A minibinder on a bacterial STAS domain, swap by swap

The binder covers a helical surface of a bacterial STAS domain-containing protein, where aromatic and aliphatic side chains lie alongside polar and charged ones. The binder has 91 residues and meets this surface with its first and second helices. All structures and outcomes here are computed, with predicted complexes judged at their interface and nothing measured in a laboratory.

Target sequence: MNAAQKVILKKIGEKQDIIKIQFSSAPLKNQQHRYLAAALSKCFNNSYFRIILDLTHIDEPSYPFIATIIEASAKVRSRDGDIKIVNASDIAKQIIASFNSYSYLNISNRDEN

Starting binder sequence: GEEEKEEMKKNGYTVIQVLKDIVKMIKEIKKKDKSEEDKEELKLLEKGMPLFSGALDGYIIEFEKKGYMTKEEMKEFKKQAKEVKKEIKKV

Modelled complex:
């Protein structure tokens, strides 16, 4: 039963041009970056560069996970997109915010975005 | 405000700590017989290192520009930044 999809991709927005990436359950910390990279590759291969990354099930992101976000953020910005992060834990917010001034990240404090 | 200054200083030291942790992780991975997962993790950590280090440089510039730190605080921050950059060069 737990062979269900680990990452959920939803088209959202009035133009259906935004992909929301969600984790269906908490992945192992050393697997976080793999699931994210696969989801991002699917987005980029289908020309989606406006992304909402929902961190509800990512309590403490690994550093490979953070590096994946930063690299992807640079790529989407080169294509006039962005990555907005929502539902981050306090730990995740602090780590990500530390790079926000010089990164391509946009952190939201809203529970639903 | 004073809360913004303290948050920015905290964020700068968080970047230093992240860099220290990554150096330690890279050293630990390089000591062992690497699985495919270890090779992938190492690649990502090494690719991310310039990005994290660039953020550190950005904080140094911002602190000097905005005056978030006293001269004494800035001297200590730069000292710790230099120490971690030396460790980065060793990996």
């Amino acid at each position: 039963m737990n062979a269900a999809q680990k990452v959920i991709l939803k088209k959202i927005g009035e133009k259906q041009d935004i992909i929301k990436i969600q984790f269906s359950s908490a992945p192992l910390k050393n697997q976080q970056h793999r699931y994210l990279a696969a989801a991002l590759s699917k987005c980029f291969n289908n020309s989606y560069f406006r992304i909402i990354l929902d961190l509800t099930h990512i309590d403490e992101p690994s550093y490979p996970f953070i590096a994946t976000i930063i690299e992807a953020s640079a790529k989407v910005r080169s294509r006039d997109g962005d990555i907005k992060i929502v539902n981050a834990s306090d730990i995740a917010k602090q780590i990500i915010a530390s790079f926000n001034s010089y990164s391509y990240l946009n952190i939201s404090n809203r529970d639903e975005n | 405000g004073e809360e913004e200054k303290e948050e920015m200083k905290k964020n700068g030291y968080t970047v230093i700590q992240v860099l220290k942790d990554i150096v330690k992780m890279i050293k630990e991975i390089k000591k062992k017989d690497k699985s495919e997962e270890d090779k992938e993790e190492l690649k990502l950590l090494e690719k991310g290192m310039p990005l994290f280090s660039g953020a550190l440089d950005g904080y140094i510039i911002e602190f000097e520009k905005k005056g978030y730190m006293t001269k004494e605080e800035m001297k200590e921050f730069k000292k710790q930044a230099k120490e971690v950059k030396k460790e980065i060069k060793k990996v």

At the start, the binder's helix 1 runs past the target's Gln94, Ser98, Phe99 and Tyr63. Helix 2 reaches from the target's Gln31, His33 and Arg34, across Pro64, Ala67 and Ile70, to Phe99 and Ser98. Each step makes one swap in the working design, meaning the best binder so far, and is compared with it.

1. Q: How does p.Glu37Asp, in helix 2, fare?
A: It is predicted to be harmless, with no clear gain. The binder's Glu37 hydrogen-bonds to the target's Gln31, while the shorter Asp forms a salt bridge with the target's Arg34. Trading one polar partner for another appears to come out even, and the working design keeps Glu37.

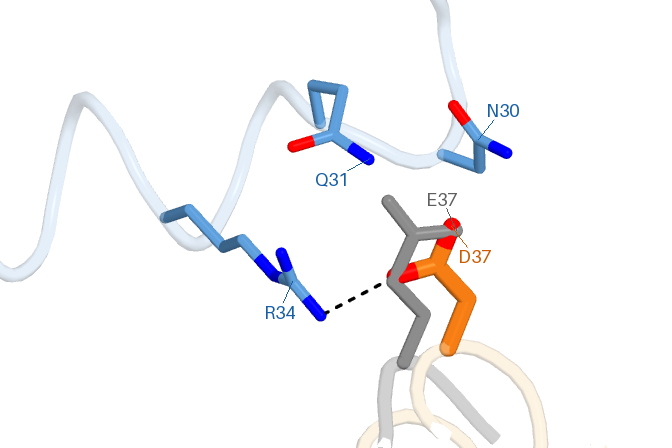
The p.Glu37Asp swap near the target's Asn30, Gln31 and Arg34, with the old side chain gray, the new one orange and target residues blue. Each close-up shows one of several predicted models, with close polar atoms joined by dashes; the text follows the consensus of the predictions, so the two can differ.

2. Q: What comes of p.Met25Glu, in helix 1?
A: The calculation favors it. Both Met and Glu rest against the target's Tyr63, and the binder's Val18 gains contact with the target's Ile95. A negative charge may suit this spot, though no new salt bridge appears to confirm that reading. Glu25 enters the working design.

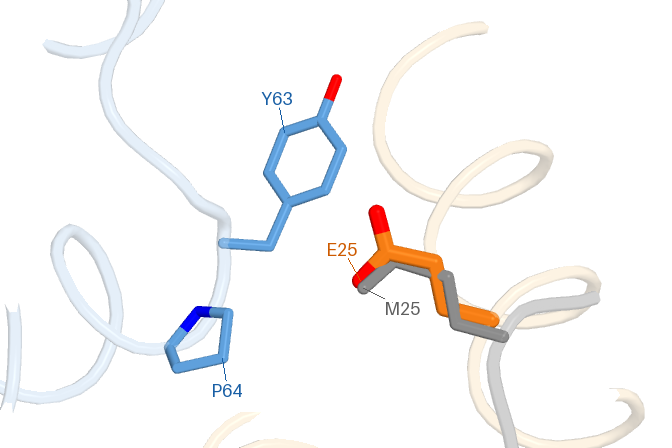
The p.Met25Glu swap beside the target's Tyr63 and Pro64.

3. Q: What is the effect of p.Val15Gln, in helix 1?
A: This swap is predicted to be harmful. Val15 packs against the target's Ser98 and Phe99. Gln still meets Phe99 and hydrogen-bonds to Ser98, but the binder's Glu25 slips off the target's Tyr63. The new bond may not repay the cost of placing a long polar group where a compact nonpolar one sits. Val15 stays.

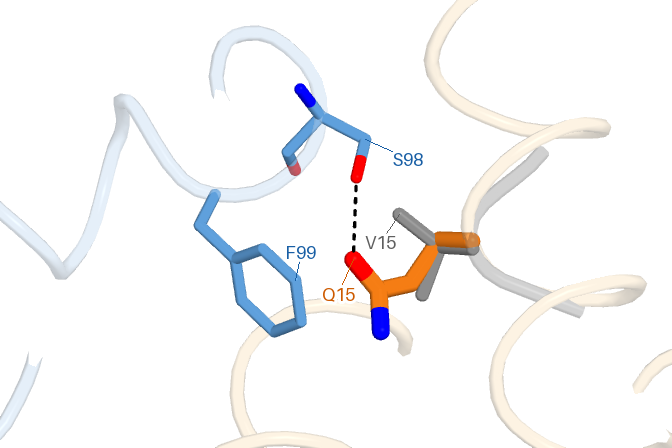
The p.Val15Gln swap with the target's Ser98 and Phe99.

4. Q: How does the calculation judge p.Lys10His, in helix 1?
A: It is disfavored. Lys10 lies against the target's Gln94, and His keeps that contact while adding a hydrogen bond to it. The contacts do not explain the setback, although Lys's charge or flexibility might matter. Lys10 is retained.

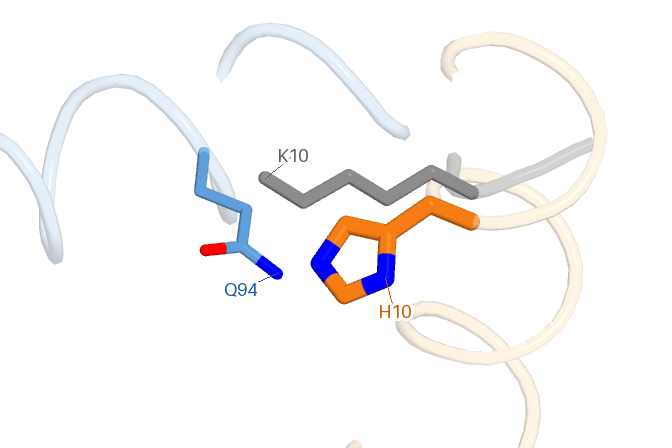
The p.Lys10His swap next to the target's Gln94.

5. Q: What happens with p.Leu51Ile, in helix 2?
A: The prediction is neutral. Both isomers pack against the target's Ile70, so moving the branch point seems to matter little. Elsewhere the binder loses the contact of Glu25 with the target's Tyr63 and a backbone hydrogen bond from Gly58 to the target's Tyr102, without evident cost. The working design is unchanged.

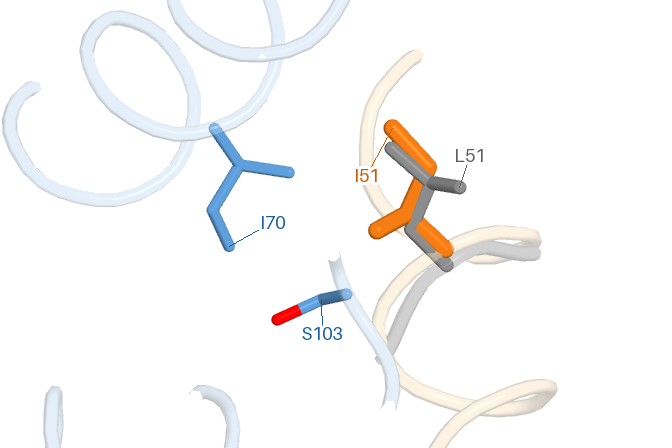
The p.Leu51Ile swap near the target's Ile70 and Ser103.

6. Q: What about p.Leu51Phe, at the same position?
A: It is predicted to be helpful. Leu packs against the target's Ile70, whereas the larger ring also reaches the target's Phe99 and Tyr102. That wider coverage may contribute, though the contacts alone cannot establish the cause. The binder's Glu25 loses its packing against the target's Tyr63. Phe51 is carried forward.

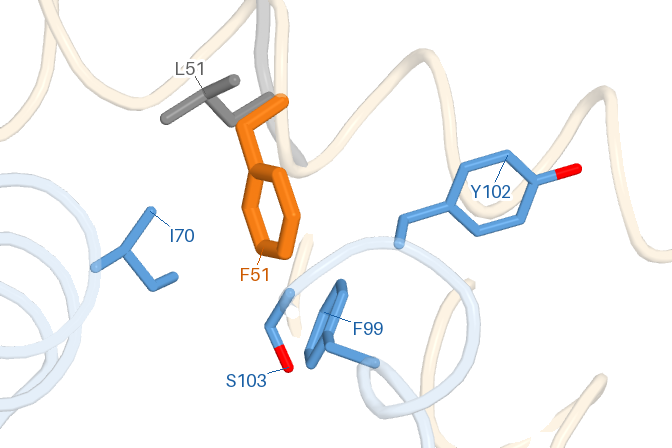
The p.Leu51Phe swap among the target's Ile70, Phe99, Tyr102 and Ser103.

7. Q: How does p.Phe51Asp compare?
A: The calculation finds it harmless, about level with the working design. Asp keeps contact with the target's Ile70 but gives up Phe99 and Tyr102, and the binder's Ala55 also leaves Tyr102. The contacts do not explain why a small charged residue does as well here, but evidently a ring is not required. Phe51 remains.

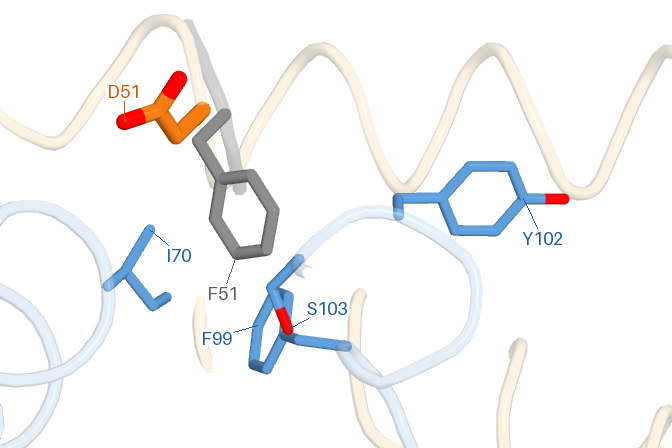
The p.Phe51Asp swap with the target's Ile70, Phe99, Tyr102 and Ser103.

8. Q: What follows from p.Leu44Asn, in helix 2?
A: It is strongly disfavored by the calculation. Leu44 packs against the target's His33. With Asn, the binder cannot be placed reliably on the target, so there are no new contacts to read. Asn is polar and a poorer helix former, and either property could undermine the fit. Leu44 stays.

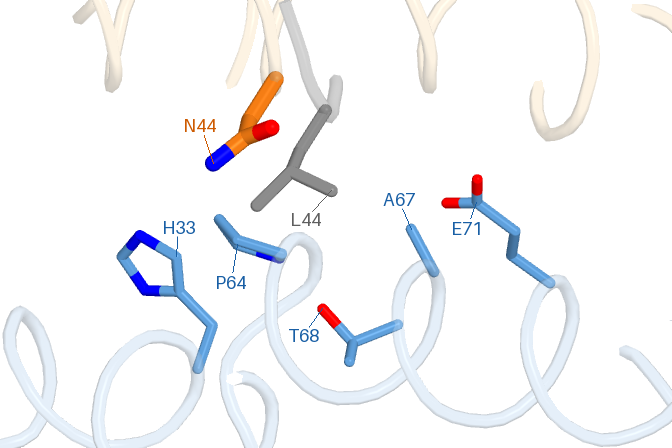
The p.Leu44Asn swap near the target's His33, Pro64, Ala67, Thr68 and Glu71.

9. Q: How does p.Gly54Leu, in helix 2, turn out?
A: It is predicted to be very harmful. Gly54 only grazes the target's Tyr102, and Leu does no more despite its size. Meanwhile the binder's Ala55 loses its packing against Tyr102, which suggests that added bulk disturbs the local fit. The working design keeps Gly54.

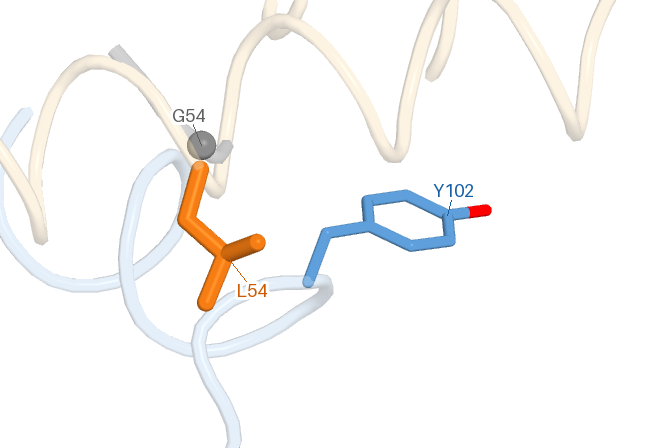
The p.Gly54Leu swap beside the target's Tyr102.

10. Q: What does p.Glu25Lys do in helix 1?
A: The calculation disfavors it heavily. By now Glu25 has only glancing contact with the target's Tyr63 and Pro64, yet Lys leaves the arrangement of the complex uncertain. With Glu ahead of Met and Lys far behind Glu, charge is a plausible influence, though the contacts identify no charged partner. Glu25 is kept.

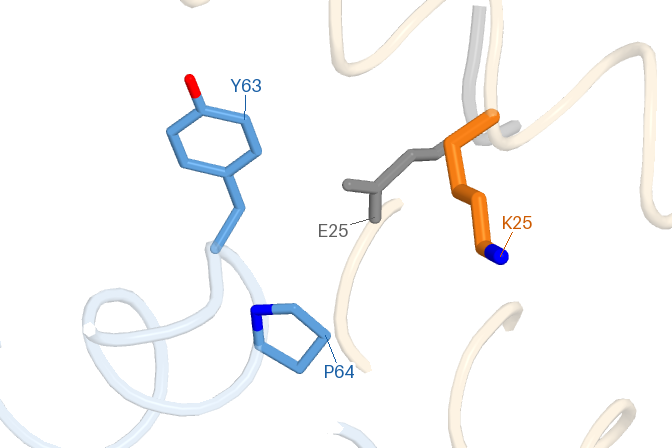
The p.Glu25Lys swap near the target's Tyr63 and Pro64.

11. Q: What is the verdict on p.Gly54Val, in helix 2?
A: The swap is predicted to do considerable harm. The faint contact of Gly54 with the target's Tyr102 gives way to an equally faint one between Val and the target's Tyr104. As with Leu, the binder's Ala55 comes off Tyr102, so this position may have little room for a branched side chain. Gly54 remains.

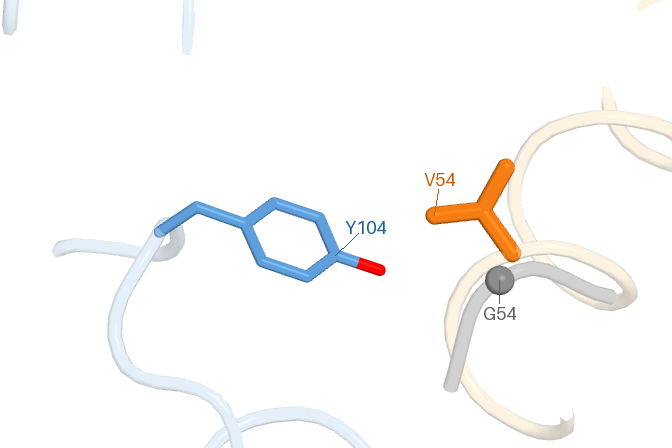
The p.Gly54Val swap with the target's Tyr104.

12. Q: Where does p.Val18Ile, in helix 1, leave the design?
A: It is disfavored by the calculation. Val and Ile both pack against the target's Tyr63, Ile95 and Phe99, but with Ile the binder's Lys10 loses the target's Gln94. The extra carbon finds no new partner and may nudge the helix out of place. Val18 stays.

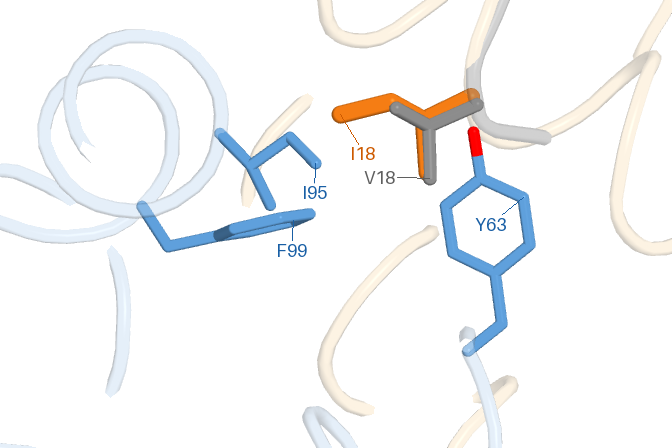
The p.Val18Ile swap among the target's Tyr63, Ile95 and Phe99.

13. Q: How does p.Leu44Phe, in helix 2, come out?
A: It is predicted to be severely harmful. Leu44 rests on the target's His33, while the Phe variant yields no dependable model of the complex. Since polar Asn and bulky, nonpolar Phe both fare so poorly, the site probably needs Leu's size and shape as well as its hydrophobicity. Leu44 is retained.

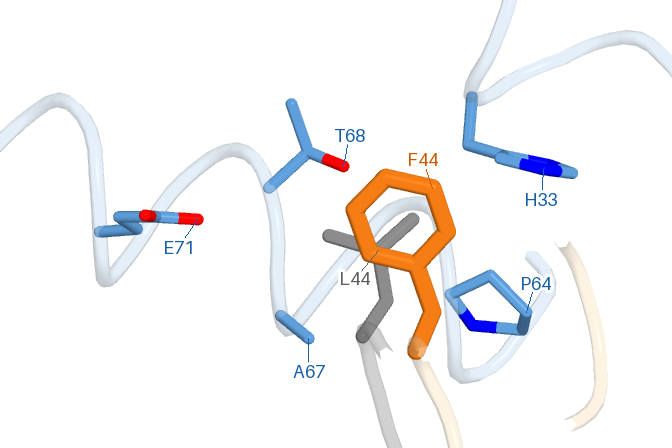
The p.Leu44Phe swap near the target's His33, Pro64, Ala67, Thr68 and Glu71.

14. Q: What results from p.Tyr59Lys, in helix 2?
A: The calculation disfavors it by a wide margin. Tyr59 packs against the target's Ser98 and hydrogen-bonds to its backbone, whereas Lys merely brushes Ala97 and Ser98. In helix 1, Lys10 and Asn11 lose their contacts with the target's Gln94, and Asn11 also leaves Ser98. The rigid ring and its hydroxyl may thus steady this whole end of the interface. Tyr59 stays.

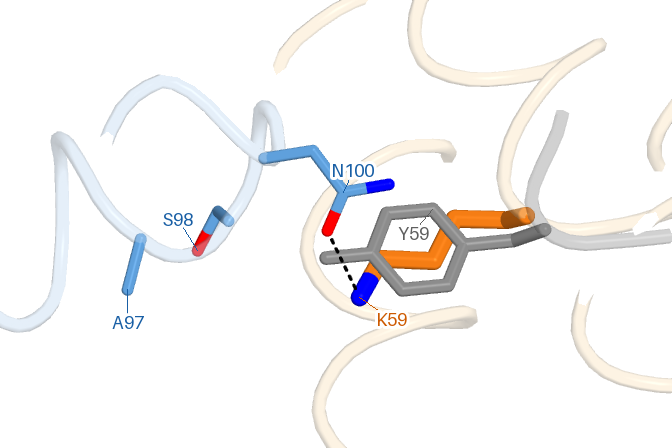
The p.Tyr59Lys swap with the target's Ala97, Ser98 and Asn100.

15. Q: What is predicted for p.Ile22Val, in helix 1?
A: It comes out harmless, making no clear difference. Val packs against the target's Tyr63 as Ile does, so the shorter side chain seems sufficient. The binder's Lys47 stops packing against the target's Glu71, at no apparent cost. The working design keeps Ile22.

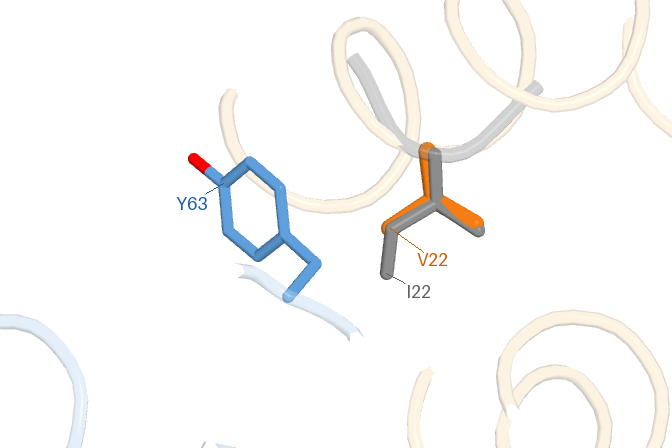
The p.Ile22Val swap beside the target's Tyr63.

16. Q: How is p.Asn11Leu, in helix 1, judged?
A: It is predicted to be very harmful. In the working design, Asn11 hydrogen-bonds to the target's Gln94 and packs against Ser98. Leu lies against the target's Ala97 and Ser98 but cannot make that bond, and the binder's Ala55 loses the target's Tyr102. A small polar side chain seems better matched to these polar neighbors. Asn11 remains.

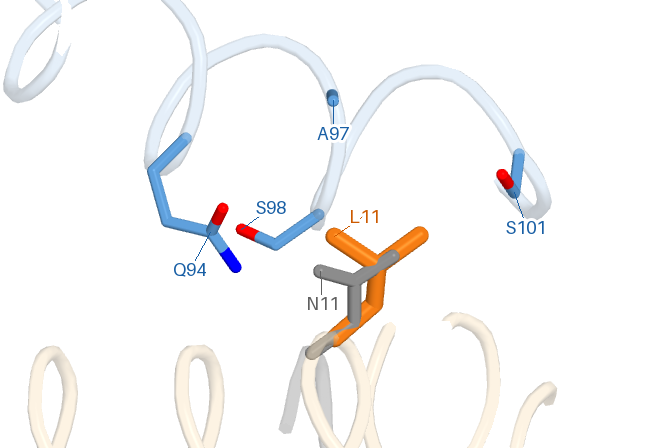
The p.Asn11Leu swap near the target's Gln94, Ala97, Ser98 and Ser101.

17. Q: What comes of p.Phe51Val, in helix 2?
A: The calculation disfavors it. Val holds on to the target's Ile70 but loses Phe99 and Tyr102. Asp loses the same partners without penalty, so reduced coverage cannot be the whole reason, and the contacts leave the difference unexplained. Phe51 is kept.

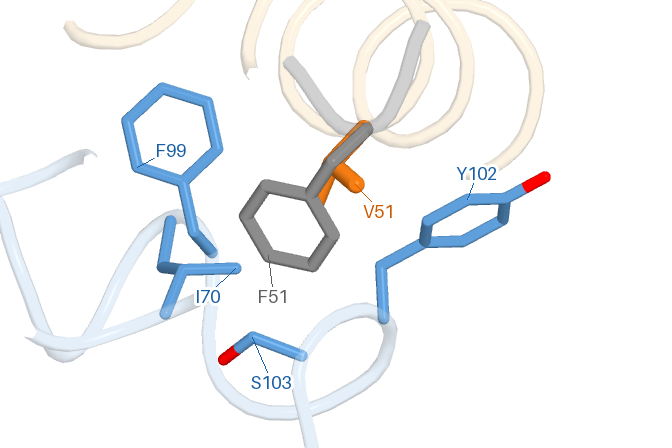
The p.Phe51Val swap with the target's Ile70, Phe99, Tyr102 and Ser103.

18. Q: What is the effect of p.Gly48Leu, in helix 2?
A: It is favored by the calculation. Gly48 has no consistent contact with the target, while Leu packs against the target's Tyr63 and Ala67, and the binder's Leu44 now reaches Ala67 too. Leu probably fills a nonpolar gap and may also firm up the helix. The gain comes even though the binder's Val15 and Val18 leave the target's Phe99 and Asn11 loses its hydrogen bond to the target's Gln94. Leu48 joins the working design.

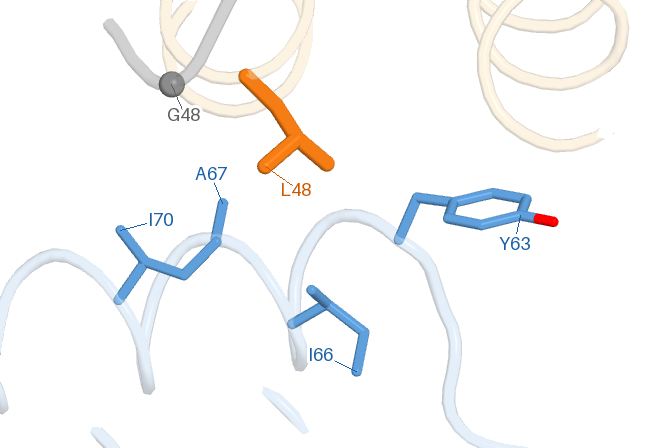
The p.Gly48Leu swap among the target's Tyr63, Ile66, Ala67 and Ile70.

19. Q: How does p.Glu37Ala, in helix 2, fare?
A: It is predicted to be harmless, with no clear benefit. Glu37 now forms a salt bridge with the target's Arg34, which Ala scarcely reaches, and the binder's Leu48 gains the target's Ile66. With Glu, Asp and Ala all comparable, the salt bridge appears dispensable. Glu37 stays.

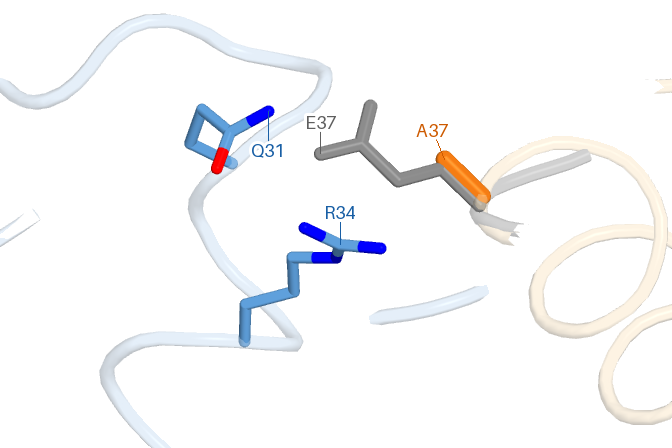
The p.Glu37Ala swap near the target's Gln31 and Arg34.

The best design overall carries p.Met25Glu, p.Leu51Phe and p.Gly48Leu. The calculation strongly favors it over the starting binder and models its interface with confidence, though whether it really binds is unknown.

Final binder sequence: GEEEKEEMKKNGYTVIQVLKDIVKEIKEIKKKDKSEEDKEELKLLEKLMPFFSGALDGYIIEFEKKGYMTKEEMKEFKKQAKEVKKEIKKV

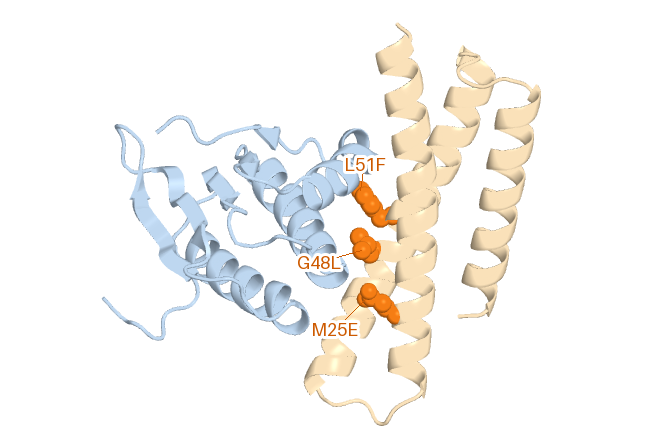
The whole final complex, with the target pale blue, the binder pale orange and the side chains that differ from the start shown as orange spheres.

What does this target want from a binder? The predictions favor close nonpolar packing over the target's Tyr63, Pro64 and Ala67, supplied by the binder's Val18, Ile22, Leu44, Leu45 and Leu48. Leu is preferred to Asn or Phe at binder position 44, and to Gly at 48. Val is preferred to Ile at 18, while either serves at 22. The binder's Phe51 spans the target's Ile70, Phe99 and Tyr102 and is favored over Leu or Val, although Asp does about as well.

Around the target's Gln94 and Ser98, the predictions favor keeping the binder's Lys10, polar Asn11, compact Val15 and Tyr59 with its hydrogen bond to the target's backbone. The binder's Thr14 also bonds to Gln94, as Asp21 does to Tyr63 and Lys47 to Glu71, but none of these is tested. Glu is the preferred residue at binder position 25, while position 37 is permissive.

The calculations weigh most heavily against Lys at binder positions 25 or 59, Leu at 11, Asn or Phe at 44, and Leu or Val in place of Gly54. They also give no reason to trust an added hydrogen bond by itself, since both His10 and Gln15 gain one and are disfavored.